# Nanobody edits against FliT

The target was the flagellar protein FliT from Pectobacterium atrosepticum.

Target sequence: MVSPHRLLKDYQQLLSLSQKILHLAISGQWDTLVEQEIVYVQSVEGLVNTPIPDEIDSVMRLHLRQILQEVMDNEAKVKQLLQKRMDELSSLMGQSLKQKSINATYSEFAGQRRLLDDPLPDETRS

Starting nanobody, numbered sequentially rather than by an antibody scheme: DVQLVESGGGLVQPGGSLRLSCAASGFTFSDYGMGWFRQAPGKEREFIGAISRDGGRKWYAYSEKGRFTISRDNSKNTLYLQMNSLRPEDTAVYYCAASPYDLVHEDLVDYWGQGTLVTVSS

Folding the sequences together gives this model.
Amino acid sequence: MVSPHRLLKDYQQLLSLSQKILHLAISGQWDTLVEQEIVYVQSVEGLVNTPIPDEIDSVMRLHLRQILQEVMDNEAKVKQLLQKRMDELSSLMGQSLKQKSINATYSEFAGQRRLLDDPLPDETRS
Amino acid sequence: DVQLVESGGGLVQPGGSLRLSCAASGFTFSDYGMGWFRQAPGKEREFIGAISRDGGRKWYAYSEKGRFTISRDNSKNTLYLQMNSLRPEDTAVYYCAASPYDLVHEDLVDYWGQGTLVTVSS
Repeated sequence: MVSPHRLLKDYQQLLSLSQKILHLAISGQWDTLVEQEIVYVQSVEGLVNTPIPDEIDSVMRLHLRQILQEVMDNEAKVKQLLQKRMDELSSLMGQSLKQKSINATYSEFAGQRRLLDDPLPDETRS
Repeated sequence: DVQLVESGGGLVQPGGSLRLSCAASGFTFSDYGMGWFRQAPGKEREFIGAISRDGGRKWYAYSEKGRFTISRDNSKNTLYLQMNSLRPEDTAVYYCAASPYDLVHEDLVDYWGQGTLVTVSS
């Protein structure tokens, strides 16, 4: 049976880790966040495999549940920030593809004459 | 109102397989993390596995790793548990659980199903 002190310590460590991950997401340190996410997933797995004992003090049980709720709130914020990051990257990729298409059109015209600097029209020549 | 109805339980031989289903109604299924728990006679209810609201995250009991696969279909409001390589020790009533968070911890569960009996015996 897990002691209340050890259980509280484990929950507090998970909260601290979730706060660290949120900080990394806010500051855009995505590579470090991925490393910490591995530890986080393992900690959550351990926690779900360790039920809170029925005989635990009701005030302590409420406190442990409040810690879990805060961890879940932090995870939701991280997920939102990650989605924003993914949207930004998707937009940049779209701009890069558009630029490559324009450059391909210019290269087609430049293949005719390499000295032409004129903007490319939508319809190709040659 | 809110209902979680498990099905797919029954008698199976050791080494066999079963697929449990949990049909949900009365709440927005995709807003809830879902999980499976089981309770054998005379034992405390134990965690089996959980799946996040969008299905992107799965957790399993240490004792069940590699044998059980949890999944969900949000378009059908249904949770699944594929159980392979069943053993007599897997004999229990299996319960569907719904948590308003991605984490399905027993103390965060809002709704429980009635359970479906799985018996593993030769």

All structures and binding outcomes described here were computed, and none was measured in an experiment.

1. Changing binder proline 100 to lysine, aspartate 102 to asparagine and aspartate 107 to leucine, all in CDR3, increased predicted affinity. Asp107 had formed a salt bridge with target Arg61. Leu107 instead packed against target Ile52, Leu64, Arg65 and Leu68, keeping the backbone hydrogen bond to Arg65. Asn102 removed a negative charge near target Glu75, while position 100 made no steady contact before or after. Covering a largely nonpolar patch and easing repulsion could both have helped, but neither was tested alone. This variant became the current lead.

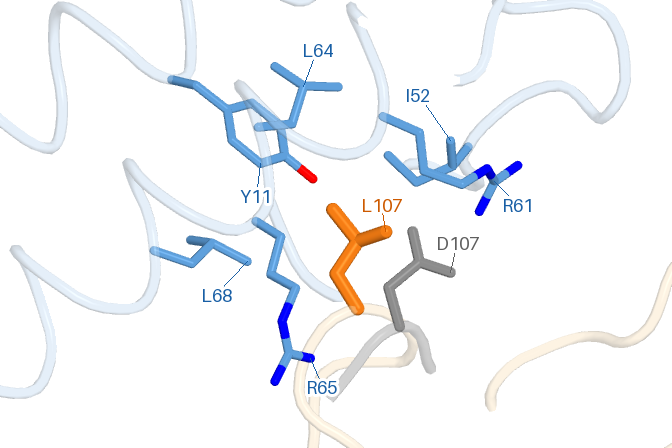
Aspartate 107 to leucine near target Ile52, Arg61, Leu64, Arg65 and Leu68, with the old side chain gray, the new one orange and target residues blue. These views use one predicted model apiece and draw its polar contacts as dashes; a bond that most other predictions lack is treated as absent in the text.

2. Editing arginine 53 to lysine in CDR2 gave a slight predicted gain. Neither side chain touched the target consistently. Binder Leu107 picked up packing against target Tyr11, but the contacts did not explain how the edit helped. Lys53 was carried forward.

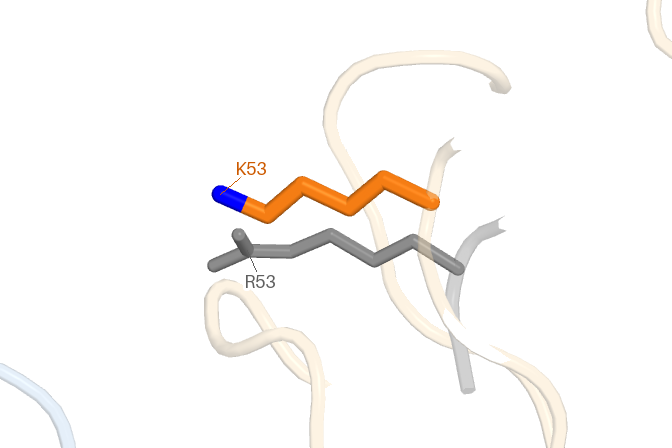
Arginine 53 to lysine, with no target residue near enough to draw.

3. Changing histidine 105 to isoleucine in CDR3 was predicted to impair binding. His105 had hydrogen-bonded to target Tyr11 while lying against Leu47, Val48, Ile52 and Leu68. Isoleucine lost the hydrogen bond and the Ile52 contact, and the binder shifted. This mostly nonpolar site seemed to favor a ring that also offered a polar atom. The current lead was kept.

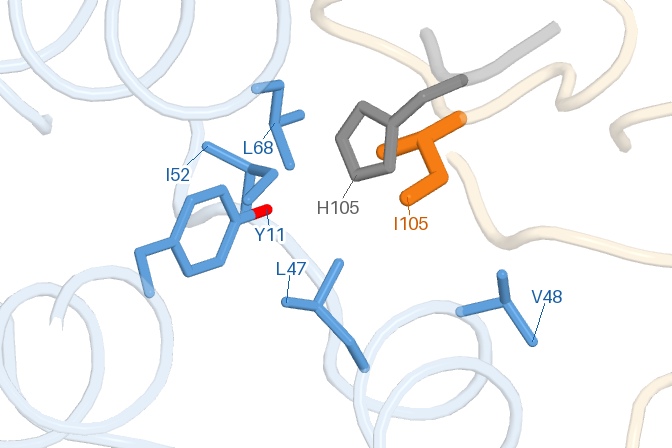
Histidine 105 to isoleucine among target Tyr11, Leu47, Val48, Ile52 and Leu68.

4. With tryptophan 59 to asparagine in CDR2, predicted affinity decreased. The tryptophan had rested on target Val44, whereas asparagine found no lasting partner and the binder moved. A short polar side chain was probably unable to cover that hydrophobic spot on the helix. The edit was dropped.

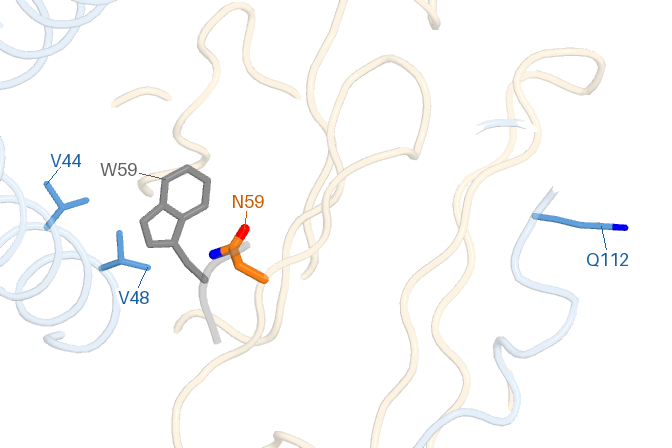
Tryptophan 59 to asparagine, with target Val44, Val48 and Gln112.

5. The CDR2 edit arginine 57 to phenylalanine was predicted to destabilize the complex. Arg57 had only grazed target Glu37, Val41 and Glu75. Phe57 met target Leu115 and Pro119 in an altered pose, in which binder Tyr101 no longer packed against target Gln69, nor binder His105 against target Leu47. The new hydrophobic contacts may have come at the expense of CDR3's fit. Arg57 stayed.

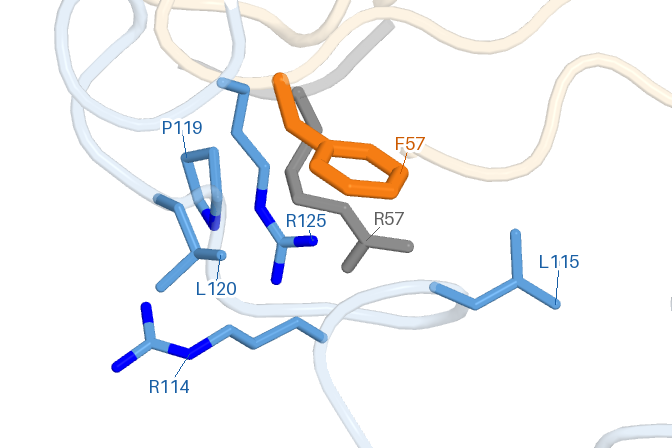
Arginine 57 to phenylalanine near target Leu115 and Pro119, with the old binder laid onto the new pose.

6. Predicted binding was slightly improved by leucine 108 to isoleucine in CDR3. Both isomers leaned on target Leu68, but binder Tyr101 now also hydrogen-bonded to target Asp73. Branching closer to the backbone may have adjusted the loop while preserving its nonpolar contact. This variant became the current lead.

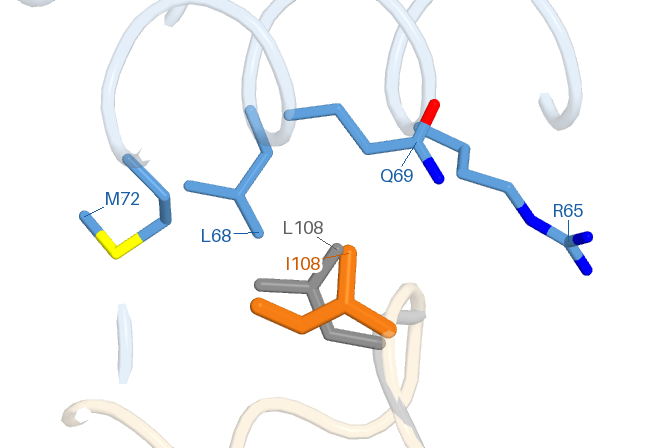
Leucine 108 to isoleucine beside target Arg65, Leu68, Gln69 and Met72.

7. Changing leucine 107 to tryptophan in CDR3 brought a predicted loss. Tryptophan kept most of leucine's partners, reached target Ile56 and hydrogen-bonded to target Tyr11. However, it lost the packing on target Arg61 and the backbone hydrogen bond to Arg65, and the pose changed. The larger ring apparently fitted only by displacing the binder. Leu107 was retained.

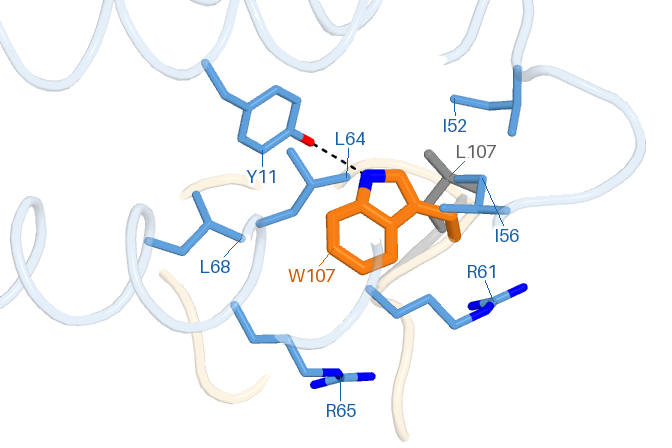
Leucine 107 to tryptophan near target Tyr11, Ile56, Arg61 and Arg65, with the old binder superimposed on the new pose.

8. Together, leucine 103 to isoleucine, glutamate 106 to tyrosine and isoleucine 108 to glutamine, all in CDR3, sharply decreased predicted affinity. Position 103 lost touch with target Val48. Tyr106 still lay against target Ile52 but could not replace glutamate's salt bridge to Arg61. Gln108 kept the contact with target Leu68 and added hydrogen bonds to Arg65, which evidently did not compensate. The edits' separate effects were unresolved, and none was kept.

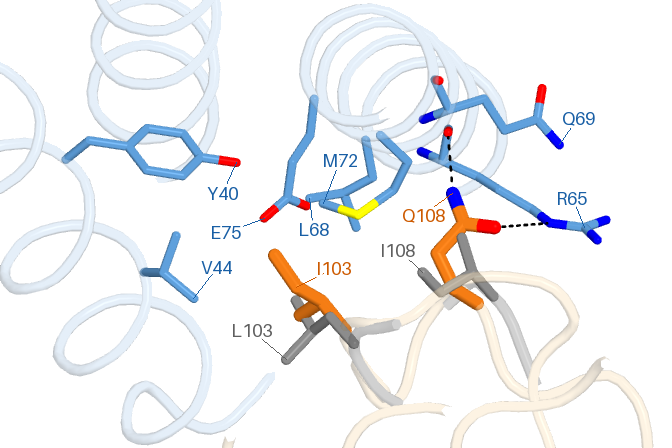
Leucine 103 to isoleucine and isoleucine 108 to glutamine, with target Val44, Arg65, Leu68 and Met72.

9. Predicted binding was reduced by histidine 105 to valine in CDR3. Valine touched only target Val48, giving up Leu47, Ile52, Leu68 and the hydrogen bond to Tyr11. Like isoleucine, it probably lacked both the reach and the polarity that suited this site. His105 remained.

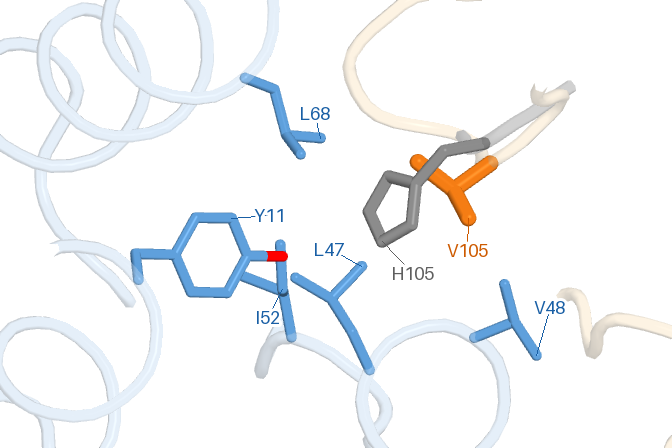
Histidine 105 to valine among target Tyr11, Leu47, Val48, Ile52 and Leu68.

10. Combining arginine 57 to isoleucine in CDR2 with tyrosine 101 to threonine and isoleucine 108 to glutamate in CDR3 caused a large predicted loss. The binder could not be placed reliably, so its new contacts were unknown. In the current lead, Arg57 only brushed target Val41, Tyr101 covered target Gln69, Met72 and Asp73, and Ile108 met target Leu68. Removing the ring and putting a charge beside a leucine were plausible causes. The variant was discarded.

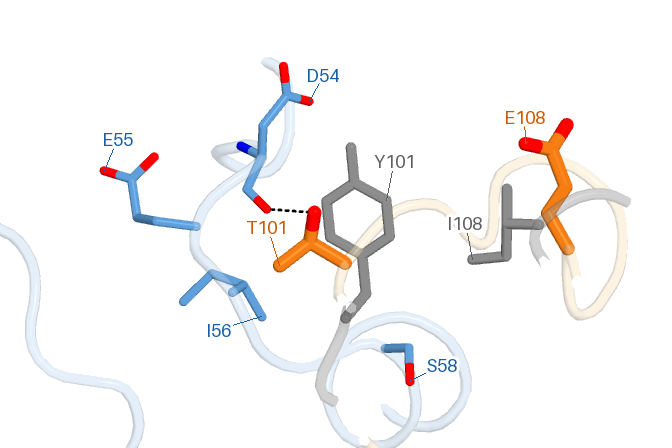
Tyrosine 101 to threonine and isoleucine 108 to glutamate, with target Asp54, Glu55, Ile56 and Ser58 and the old binder overlaid on the new pose.

11. The CDR3 edits histidine 105 to phenylalanine, glutamate 106 to glutamine and isoleucine 108 to valine were predicted to destabilize the complex severely. Again no trustworthy pose emerged. Phenylalanine's side chain could not hydrogen-bond to target Tyr11, glutamine lacked the charge to pair with target Arg61, and valine offered less surface to target Leu68. Any of these might have contributed, and the current lead stood.

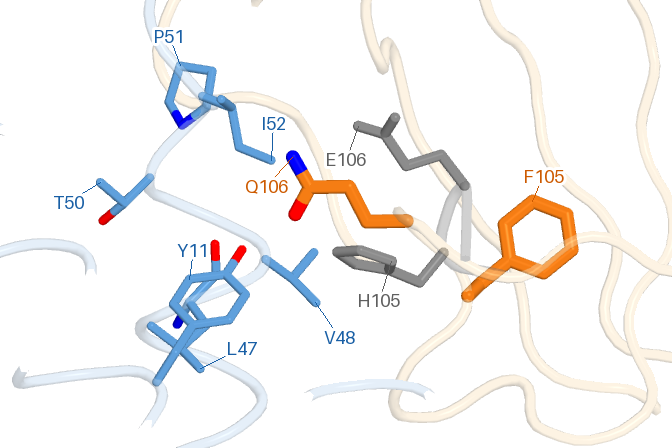
Glutamate 106 to glutamine and histidine 105 to phenylalanine near target Tyr11, Leu47, Val48 and Ile52, with the old binder laid onto the new pose.

12. With isoleucine 108 to phenylalanine in CDR3, predicted affinity decreased greatly. The ring sat on target Gln69 and Met72 instead of Leu68. Binder Leu103 lost its contact with target Met72, and binder His105 its contact with target Val48. The extra bulk seemed to intrude on surface that neighboring loop residues already used. Ile108 was kept.

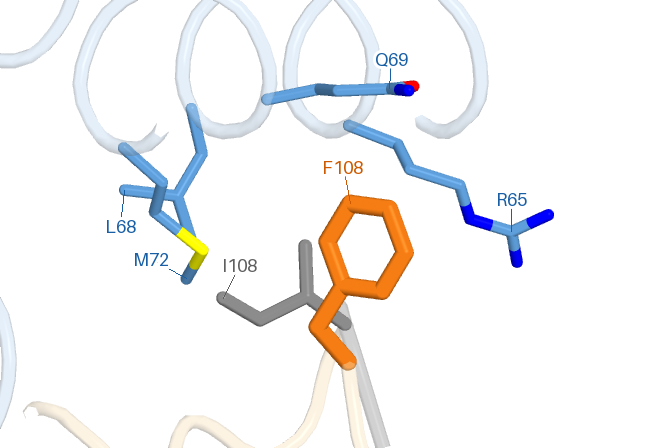
Isoleucine 108 to phenylalanine beside target Arg65, Leu68, Gln69 and Met72.

13. Changing tyrosine 101 to phenylalanine, histidine 105 to isoleucine and isoleucine 108 to leucine in CDR3 was predicted to impair binding greatly. Much of the packing survived, but Phe101 lost the hydrogen bond to target Asp73, and Ile105 the one to target Tyr11. The backbone of binder Tyr60 also let go of target Asn49. Leu108 still touched target Leu68. Ile105 had already fared worse in isolation, and Leu108 slightly worse, so the cost of removing the tyrosine hydroxyl remained uncertain. None of these edits was adopted.

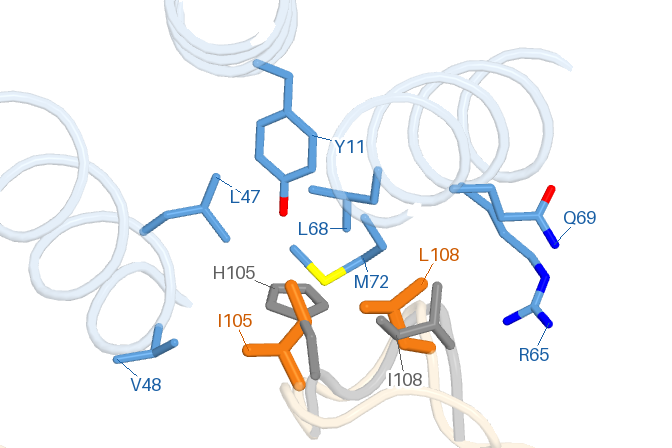
Histidine 105 to isoleucine and isoleucine 108 to leucine, with target Tyr11, Val48, Arg65 and Leu68.

14. Editing tryptophan 59 to leucine in CDR2 produced a slight predicted loss. Leucine lay against target Glu45 rather than Val44, and binder His105 lost contact with target Ile52. The penalty was milder than with asparagine, suggesting that a nonpolar side chain could partly stand in for the large ring. Trp59 stayed.

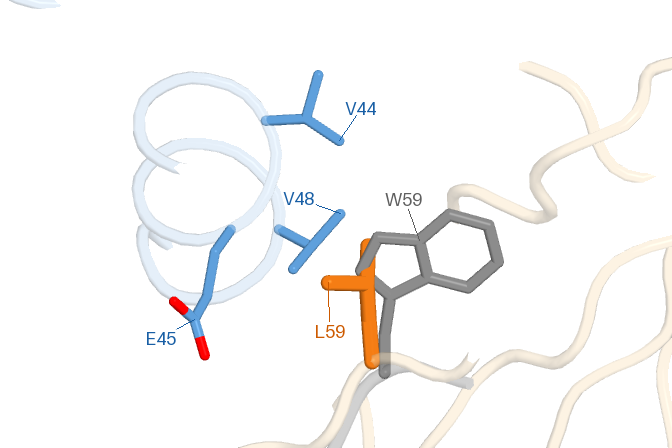
Tryptophan 59 to leucine near target Val44, Glu45 and Val48.

15. Predicted binding was greatly reduced by tyrosine 101 to aspartate in CDR3. Aspartate still touched target Met72 but no longer packed against Gln69 or Asp73. Where tyrosine had hydrogen-bonded to target Asp73, negative charges now faced each other. Repulsion and lost surface probably both mattered, and the edit was dropped.

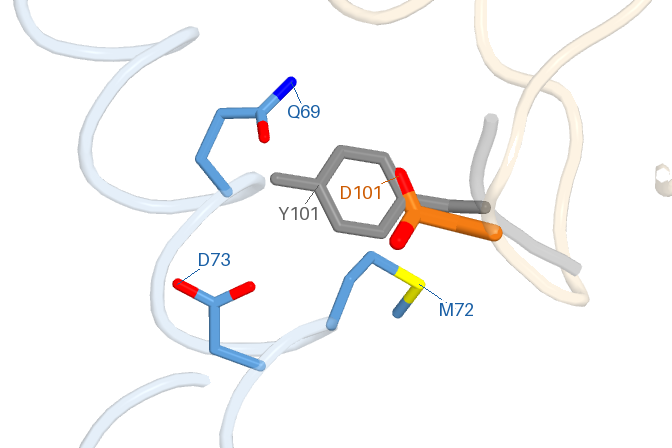
Tyrosine 101 to aspartate beside target Gln69, Met72 and Asp73.

16. On its own, leucine 103 to isoleucine in CDR3 decreased predicted affinity. Leucine had spanned target Val44, Val48 and Met72. Isoleucine missed Val44 here and had missed Val48 in variant 8, suggesting that its shape could not cover both valines at once. Leu103 was retained.

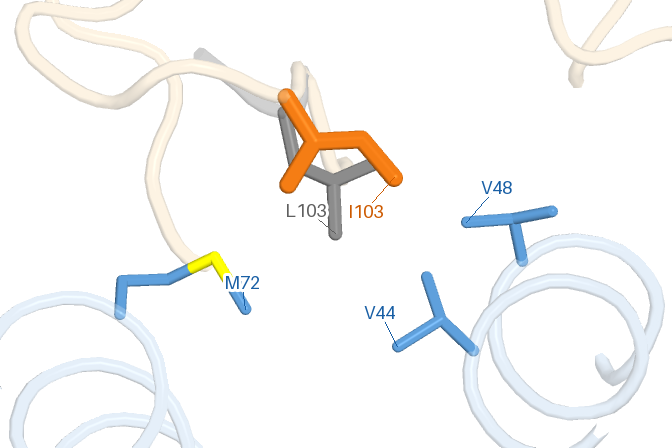
Leucine 103 to isoleucine among target Val44, Val48 and Met72.

The best design overall was variant 6, with a large predicted gain over the start. It carried proline 100 to lysine, aspartate 102 to asparagine, aspartate 107 to leucine, arginine 53 to lysine and leucine 108 to isoleucine, and its interface was modelled with confidence.

Final sequence: DVQLVESGGGLVQPGGSLRLSCAASGFTFSDYGMGWFRQAPGKEREFIGAISKDGGRKWYAYSEKGRFTISRDNSKNTLYLQMNSLRPEDTAVYYCAASKYNLVHELIVDYWGQGTLVTVSS

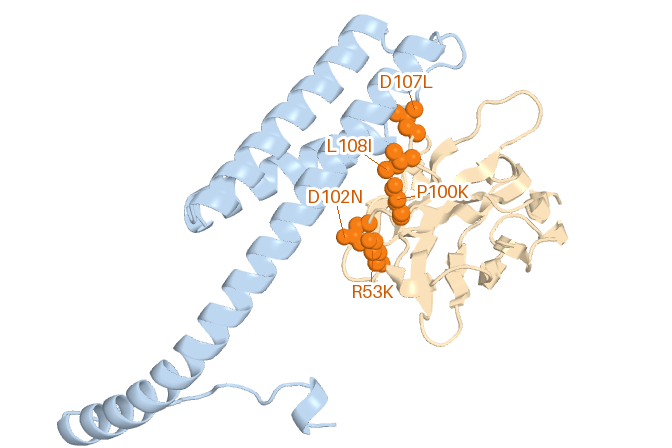
The whole final complex, with the target pale blue, the binder pale orange and side chains that differ from the start as orange spheres.

Against FliT, the predictions favored a CDR3 that covered a largely nonpolar, mostly helical surface with closely fitting side chains. Leucine suited position 103, over target Val44, Val48 and Met72, and position 107, among target Tyr11, Ile52, Leu64 and Leu68. At 108, isoleucine was marginally preferred to leucine against target Leu68. The favored polar residues combined packing with a specific partner: His105 with target Tyr11, Tyr101 with target Asp73 and Glu106 with target Arg61, although Glu106 was never edited alone.

Outside CDR3, tryptophan was favored at position 59, on target Val44. The unedited framework added Phe47 against target Val48, and backbone hydrogen bonds from Tyr60 and Tyr62 to target Asn49.

The predictions disfavored the bulky aromatics tried at binder positions 57, 107 and 108, aliphatic replacements for His105, isoleucine at 103, a small polar residue at 59 and a negative charge at 101. New contacts tended not to raise predicted affinity when they displaced the packing and hydrogen bonds that CDR3 already made.